The starting design is an 86-residue minibinder against an ATP-dependent DNA ligase. It lays three strands and their neighbouring loops across the target's strands and loops, with its first helix touching one edge. All structures here are computed, and every effect on binding comes from calculation rather than experiment.

Target sequence: MKVPTAKNTFDHSGELRRSRSSGPAKRPRFVVQKHDASTVHYDFRIEVGNVLKSWAVPKGPSTDPGKKRLMIPTEDHALEYADFEGVIPEGKYGAGTVLVWDCGCYRNITEKDGEIQPIDEALAAGHVLIQLFGKKLKGGYALQRTGSGADARWLLVKMDDQYADARRNPVSTEPKSVLTGRTIRQIATNADEDAAS

Starting binder sequence: MKKSTRKYVEKQVKRIEKEIEALKYTPLRDYVIMKVAKDATLEDVLELAKELKKLVKKKKIKSFVLVFDEDDPWFIVRFKRLKKKR

Backbone model:
Amino acid sequence: MKVPTAKNTFDHSGELRRSRSSGPAKRPRFVVQKHDASTVHYDFRIEVGNVLKSWAVPKGPSTDPGKKRLMIPTEDHALEYADFEGVIPEGKYGAGTVLVWDCGCYRNITEKDGEIQPIDEALAAGHVLIQLFGKKLKGGYALQRTGSGADARWLLVKMDDQYADARRNPVSTEPKSVLTGRTIRQIATNADEDAAS
Amino acid sequence: MKKSTRKYVEKQVKRIEKEIEALKYTPLRDYVIMKVAKDATLEDVLELAKELKKLVKKKKIKSFVLVFDEDDPWFIVRFKRLKKKR
Repeated sequence: MKVPTAKNTFDHSGELRRSRSSGPAKRPRFVVQKHDASTVHYDFRIEVGNVLKSWAVPKGPSTDPGKKRLMIPTEDHALEYADFEGVIPEGKYGAGTVLVWDCGCYRNITEKDGEIQPIDEALAAGHVLIQLFGKKLKGGYALQRTGSGADARWLLVKMDDQYADARRNPVSTEPKSVLTGRTIRQIATNADEDAAS
Repeated sequence: MKKSTRKYVEKQVKRIEKEIEALKYTPLRDYVIMKVAKDATLEDVLELAKELKKLVKKKKIKSFVLVFDEDDPWFIVRFKRLKKKR
């Protein structure tokens, strides 16, 4: 119920907005946003404290444990950007269109010495295991830093569990927003109509 | 440097700078991604990387990464967002 809730999004209904978390309390969220600027790409974001820890994932997430998707750390974002869909800059095609490609909660399953390692410590160590409860992405994912320094790269890797599926390619076969059911082109085309509200 | 390579590099830099200008005062992202066309030559890629290094030295961009894979090599160019518009 804090001011950072994105009031201009009105969480689909115009009078009701809520965390996508479920369960008894702090259910941290993840979101995958799809961008269509000059090049289609994805952002993978997870809620840690009061920010979205964020990476660019040029090829998007995979459900195939044999694929290691490059992730590049980017700036933290405010929590309300998890629900953002729209055009960048506002009202112009081709500058950038964003949709929420997947979202849900996640559970930190990173262990150190037989105990769950806090997510911020796991991130600092560069080895994070999380379980996703998304609409499209489910089950375990590894976020693994490679290298060090300002140019550190990360990998996003599907863990080999019951949700692993090398035959799925959801970035191709499931292109629509999980919030509105629209394609990214529909969001770009309807930006003026949505802004008229 | 070949004339075609120079034109390619100039076009890509202009695109990157235009996208940075569109984004630098927004909270949405702090990077630009550029696919490298499959018909781009090694010279094209190397000369673009040299030009991006110059932009890093001039602090017009923060950093860049070149990613090779079988489908579409990518440049990822990071920039520093600004707090308010002019």

Binder Tyr31 sits against target His41 and Asp43. Nearby, binder Leu28 rests on target Tyr81 and Ile88, while an acidic stretch of the binder meets target Lys59. Each candidate is made from the best design so far, called the reference, and compared with it. Residues belong to the binder unless marked as the target's.

## Candidate 1: L28I and D69S

Leu28 touches target Tyr81 and Ile88, and its backbone hydrogen-bonds to target His77. Asp69 forms a salt bridge with target Lys59. What do L28I and D69S do together?

Result: Predicted binding is reduced, and no reliable pose emerges. Altered branching at 28 or the lost charge at 69 could be responsible.

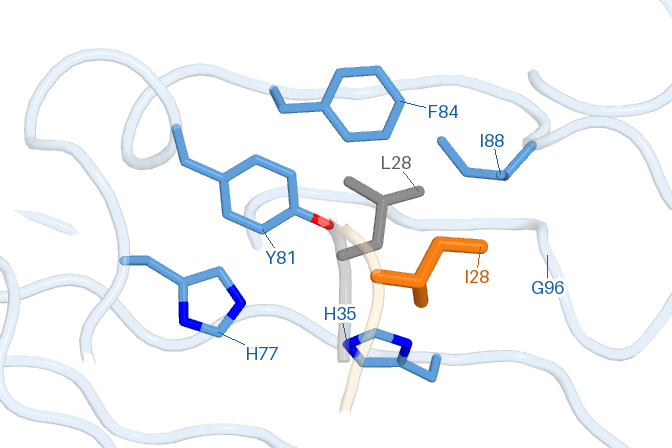
L28I near target His77, Tyr81 and Ile88, with the old side chain gray, the new one orange and target residues blue. These views use one predicted model apiece and draw its polar contacts as dashes; the discussion ignores those that don't recur across predictions.

## Candidate 2: Y31T

Tyr31 hydrogen-bonds to target His41 and Asp43 and lies against target Ala56 and Thr74. How does Y31T fare?

Result: The modelled interface deteriorates sharply, leaving the binder's placement uncertain. Threonine keeps a hydroxyl but probably lacks the reach and broad surface of the ring.

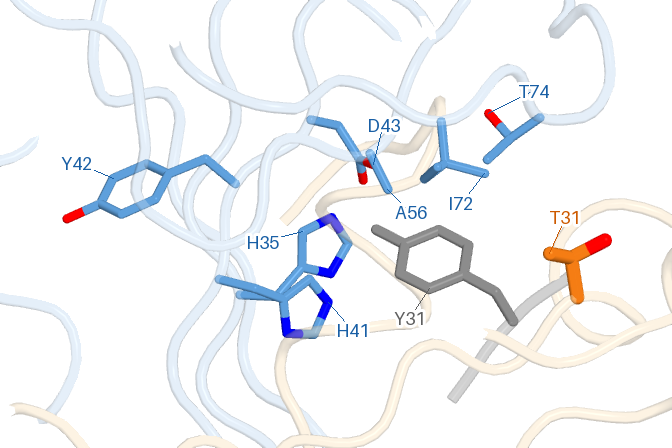
Y31T, laid onto the reference pose, near target His41, Asp43 and Ala56.

## Candidate 3: L66E

Leu66, in the second strand, only grazes target Arg153. What follows from L66E?

Result: Predicted binding is greatly reduced, with no dependable pose. So faint a contact explains little; the charge may instead disturb the binder's own packing.

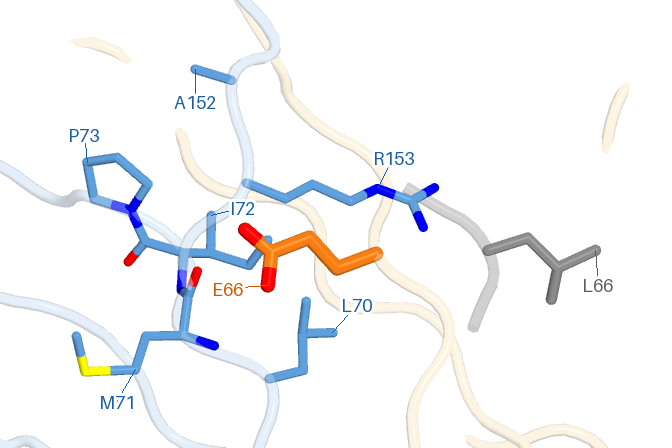
L66E, laid onto the reference pose, near target Leu70, Ile72 and Arg153.

## Candidate 4: D30V and W74M

Loop residue Asp30 hydrogen-bonds to the backbone of target Glu75, and Trp74, in the third strand, covers target Thr39 and Pro58. What happens with D30V and W74M?

Result: The modelled interface deteriorates badly, and the pose is unresolved. Losing the flat indole against proline is a plausible cost, but the valine may also contribute.

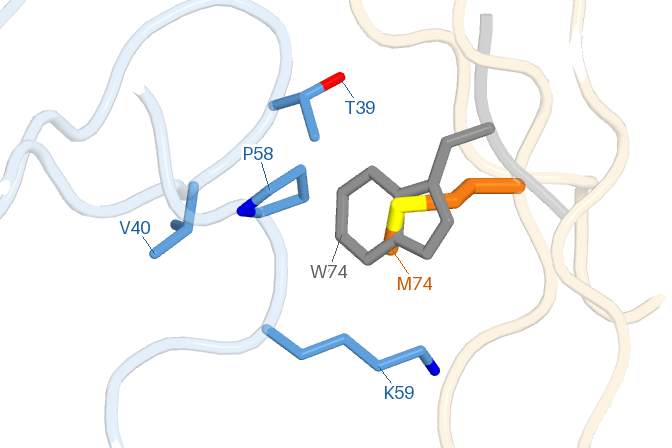
W74M beside target Thr39 and Pro58.

## Candidate 5: D69Q

Asp69, at the end of the second strand, pairs with target Lys59. What does D69Q do alone?

Result: A large reduction in predicted binding follows, without a trustworthy pose. A short, acidic side chain seems to suit this basic patch better than a longer, neutral one.

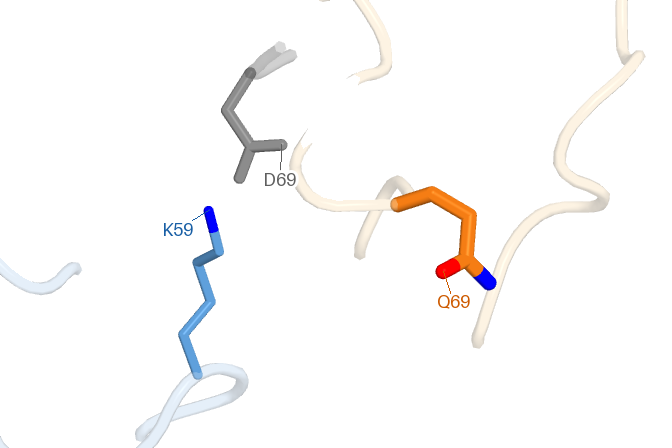
D69Q, laid onto the reference pose, beside target Lys59.

## Candidate 6: R29Y

Loop residue Arg29 hydrogen-bonds to target His35 and leans on target His41. How does R29Y compare?

Result: Predicted binding is strongly reduced, and the binder cannot be placed reliably. A rigid ring may fit poorly where a flexible chain can adapt.

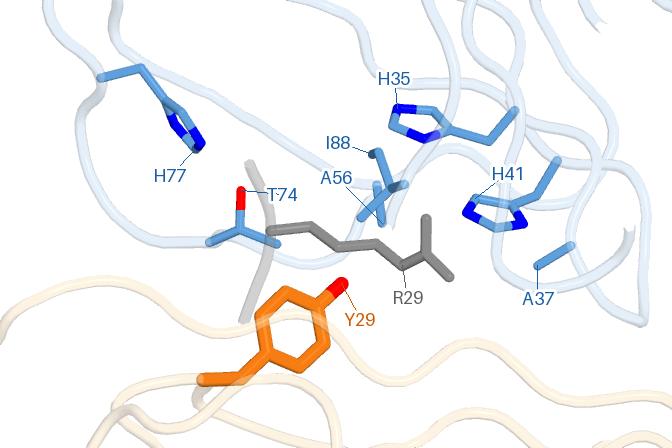
R29Y, laid onto the reference pose, near target His35 and His41.

## Candidate 7: L23P

Leu23 lies in the first helix and has no lasting target contact. What is the effect of L23P?

Result: The modelled interface deteriorates severely, with no clear pose. Proline lacks the backbone NH that helices use for hydrogen bonding, so the damage is probably to the binder's fold.

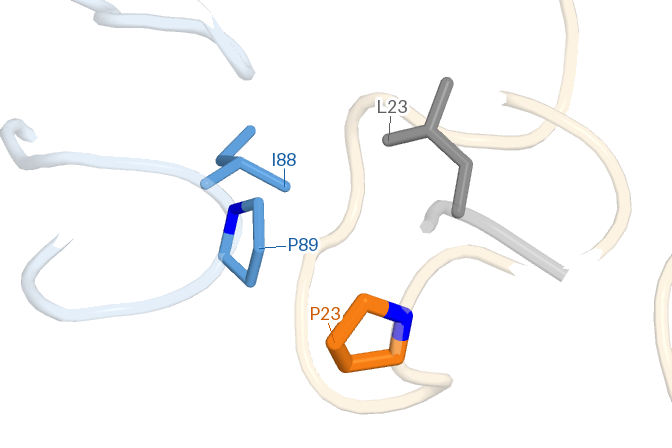
L23P, laid onto the reference pose, with target Ile88 and Pro89.

## Candidate 8: P27A

The backbone of Pro27 hydrogen-bonds to target His77. What comes of P27A?

Result: Predicted binding is much reduced, and the pose is uncertain. Alanine could make the same bond, which suggests that proline matters by holding the loop in shape.

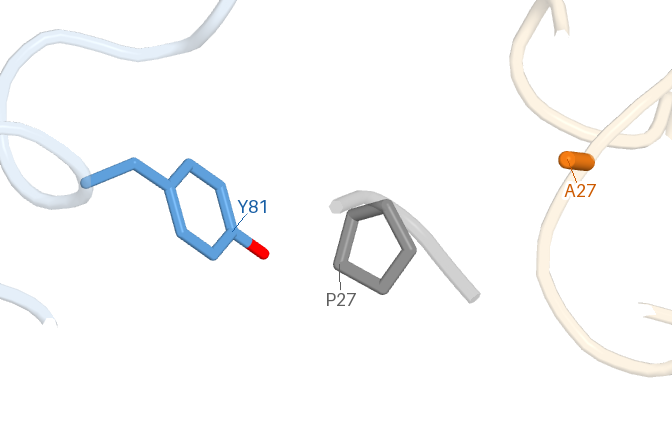
P27A, laid onto the reference pose, near target Tyr81.

## Candidate 9: D30N

Asp30 bonds to the backbone of target Glu75 and lies close to its acidic side chain. What does D30N change?

Result: The modelled interface improves, and D30N enters the reference. Asn30 only brushes target Glu75, while Arg15 and Glu19 gain hydrogen bonds to the backbone of target Ser38, and Ala22 meets target Ala95. The amide likely relieves charge repulsion while keeping aspartate's size and polarity.

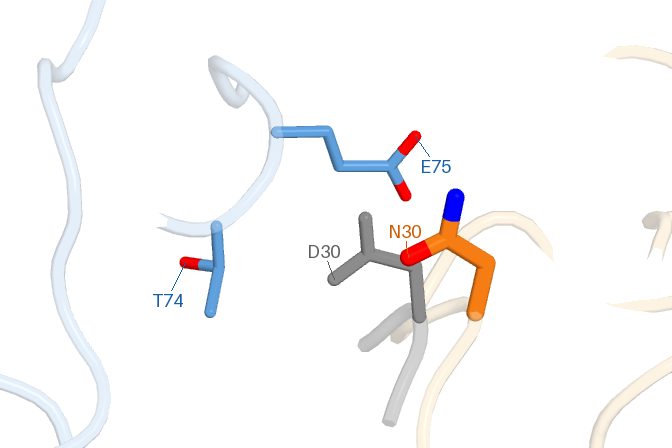
D30N beside target Thr74 and Glu75.

## Candidate 10: I76F

Ile76, in the third strand, touches target Ile72 in the starting design but has no stable contact in the current reference. How does I76F fare?

Result: Predicted binding is greatly improved, and this candidate becomes the reference. Phe76 settles against target Ala56 and Ile72, so the larger side chain probably fills a hydrophobic gap.

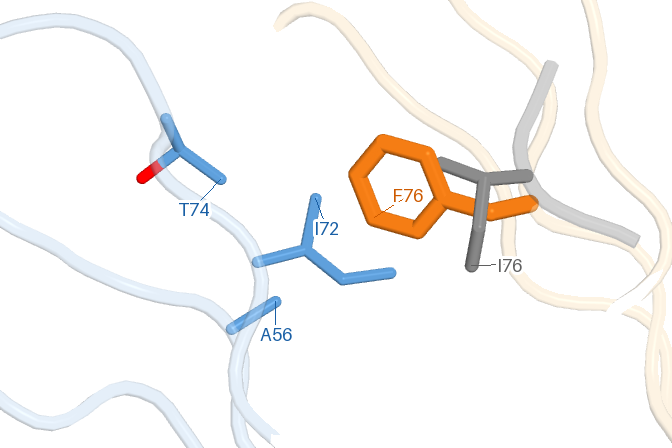
I76F with target Ala56, Ile72 and Thr74.

## Candidate 11: T26I

Loop residue Thr26 makes no consistent contact with the target. What happens with T26I?

Result: The modelled interface deteriorates markedly. Ile26 grazes target Ile88 and Phe76 reaches target Thr74, but packing is lost between Ile33 and target Thr39 and between Asp69 and target Lys59. The small, polar threonine may help set the loop's shape and thus the binder's seating.

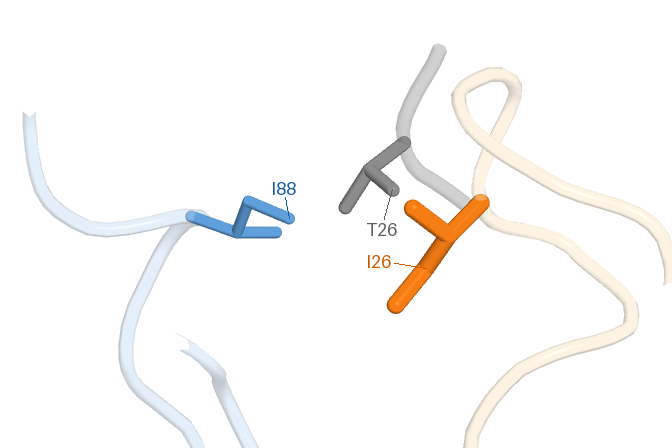
T26I beside target Ile88.

## Candidate 12: K24R and I33L

Helix residue Lys24 has no lasting target contact. Ile33, in the first strand, touches target Thr39 and His41, with a backbone hydrogen bond to the former. What do K24R and I33L do?

Result: Predicted binding is sharply reduced. Arg24 finds no steady partner, Leu33 adds contact with target Pro58 but loses the backbone bond, and Asp72 loses its salt bridge to target Lys59. These contacts do not reveal which substitution is responsible.

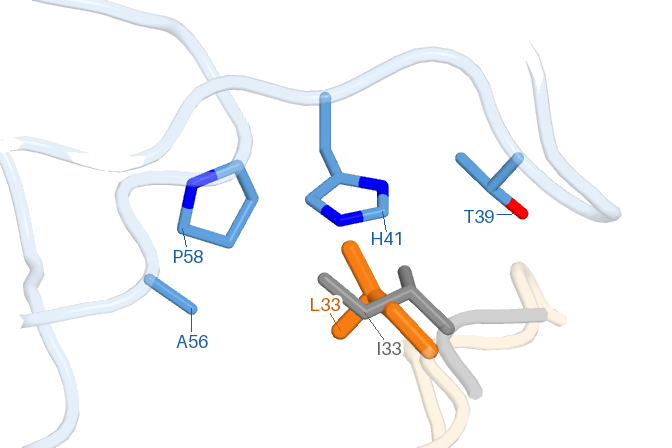
I33L among target Thr39, His41 and Pro58.

## Candidate 13: T26I and R29E

Thr26 has no regular target partner, and Arg29 hydrogen-bonds to target His35. How does T26I combine with the charge reversal R29E?

Result: The modelled interface deteriorates greatly, and the pose shifts. Ile26 rests on target Ile88 and Pro89, while Glu29 pairs with target Arg45 but approaches the like-charged target Asp43. Lys35 loses its bond to target Thr39, and Glu70 its salt bridge to target Lys59. Since T26I is costly alone, it may account for much of this.

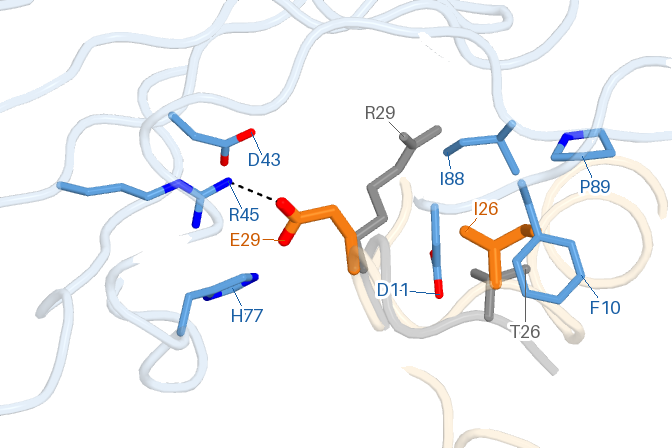
R29E and T26I near target Asp43, Arg45, Ile88 and Pro89.

## Candidate 14: R29E and I33L

Arg29 bonds to target His35, and Ile33 sits on target Thr39 and His41. What follows when R29E accompanies I33L?

Result: Predicted binding is essentially unchanged, so the reference stays. Glu29 again lies near target Arg45 and Asp43, and Leu33 touches target His41 and Pro58. Glu70 gains a salt bridge to target Lys67, while Leu28 loses its bond to target His77. Gains and losses may cancel, and arginine at 29 appears dispensable in this setting.

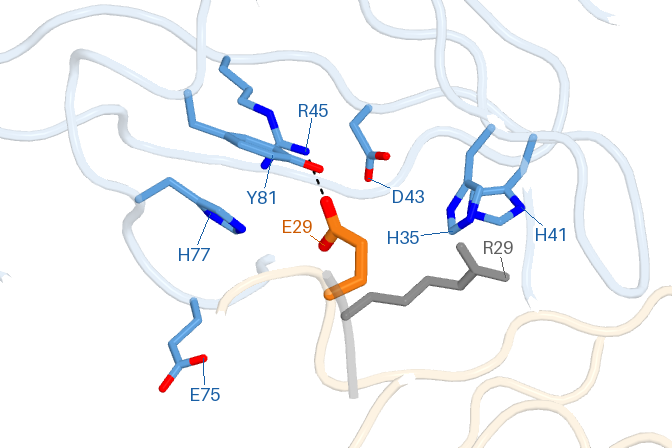
R29E near target His35, Asp43 and Arg45.

## Candidate 15: I33L and V65A

Ile33 contacts target Thr39 and His41, whereas Val65, in the second strand, has no steady target partner. What comes of I33L with V65A?

Result: The modelled interface improves, and both substitutions join the reference. Leu33 lies on target His41 and Pro58, and Ala65 skims target Arg153. Asp69 gains hydrogen bonds to the backbones of target Lys59 and Leu70, plus contact with target Arg69. The strands may seat more closely, though neither substitution can be credited alone.

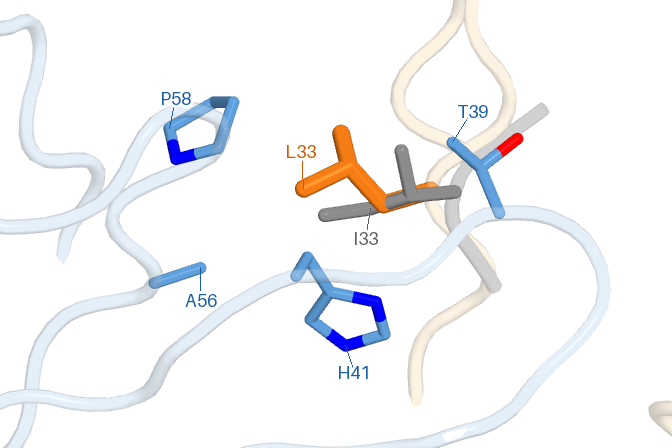
I33L with target Thr39, His41, Ala56 and Pro58.

## Candidate 16: L28S and L33F

Leu28 now nestles among target His35, Tyr81, Ile88, Gly96 and Val98, and Leu33 meets target His41 and Pro58. How do L28S and L33F fare?

Result: Predicted binding is heavily reduced, with no reliable pose. Serine may leave a largely hydrophobic pocket empty, phenylalanine may crowd its site, or both.

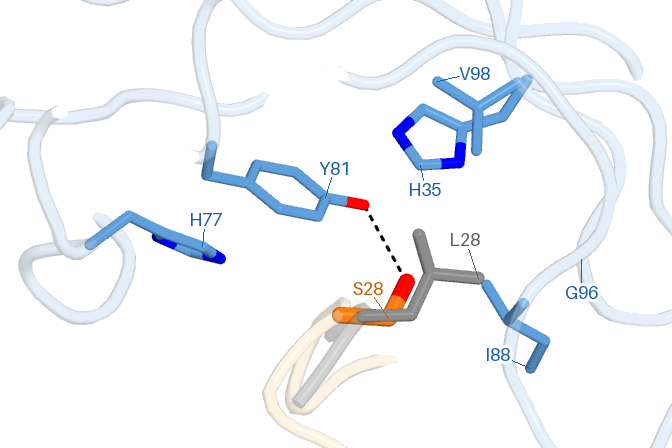
L28S among target His35, Tyr81, Ile88 and Val98.

## Candidate 17: L33V and A65L

Leu33 rests on target His41 and Pro58, and Ala65 just reaches target Arg153. What is the effect of L33V with A65L?

Result: The modelled interface deteriorates. Val33 keeps those contacts and regains target Thr39, and Leu65 presses on target Arg153. Asp69 and Asp71 form salt bridges to target Lys59, but Asp69 loses its bond to that residue's backbone and its contact with target Arg69. Close seating of Asp69 may matter more than the added contacts, although the two substitutions cannot be separated.

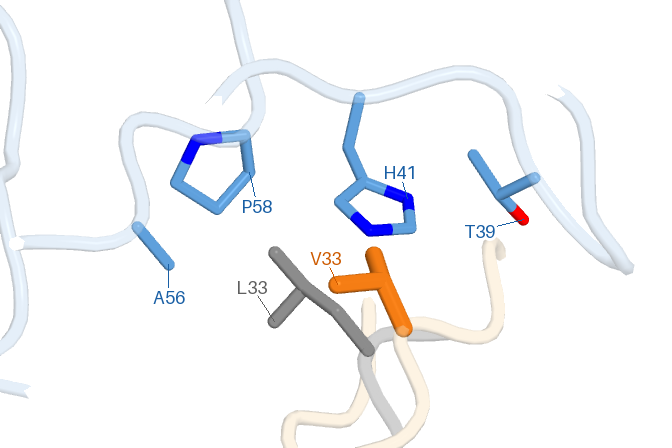
L33V near target Thr39, His41 and Pro58.

## Candidate 18: E70R and R78S

Loop residue Glu70 forms salt bridges with target Lys59 and Arg69, touches target Lys67 and bonds to the backbone of target Lys68. Arg78, in the third strand, bonds to the backbone of target Pro73. What do E70R and R78S do?

Result: Predicted binding is reduced. Neither new residue holds a target contact, and Asp69 loses its hydrogen bonds to the target backbone. A positive charge facing a basic patch is a likely cost, and the missing Arg78 bond may add to it.

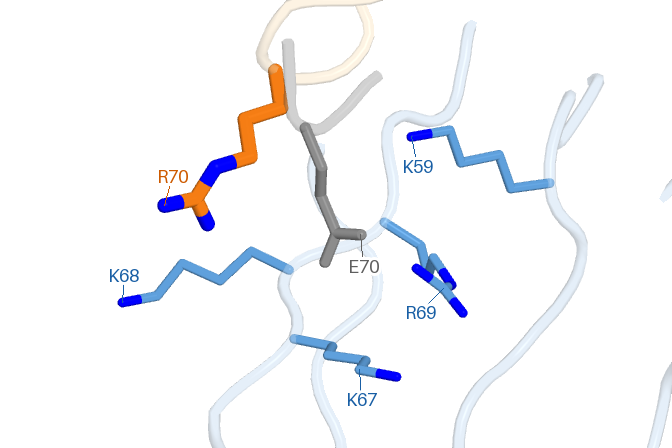
E70R near target Lys59, Lys67, Lys68 and Arg69.

## The final design

Candidate 15 is the best overall, carrying D30N, I33L, V65A and I76F. Its predicted binding is greatly improved over the start, and its interface is modelled with confidence.

Final binder sequence: MKKSTRKYVEKQVKRIEKEIEALKYTPLRNYVLMKVAKDATLEDVLELAKELKKLVKKKKIKSFALVFDEDDPWFFVRFKRLKKKR

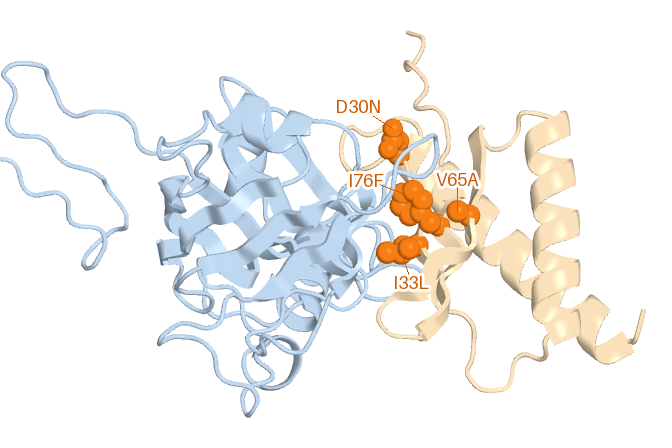
The final complex, with the target pale blue, the binder pale orange and side chains that differ from the start as orange spheres.

## What this target wants

The predictions favor a hydrophobic and aromatic centre. Leu28 fills the pocket by target Tyr81 and Ile88, Tyr31 bonds to target His41 and Asp43, and Phe76 reaches target Ile72. Trp74 and a medium-sized aliphatic residue at 33 cover target Pro58, with Leu33 favored only alongside Ala65. Single substitutions support Tyr31 and Phe76, while the others rest on paired changes.

Around this centre, the predictions favor neutral, polar Asn30 beside target Glu75, and acidic Asp69 and Glu70 facing target Lys59 and Arg69. They disfavor replacing Pro27 with alanine, or introducing isoleucine at 26, tyrosine at 29, proline at 23 or glutamate at 66. Several of those positions hardly touch the target, so preserving the binder's own shape probably matters too.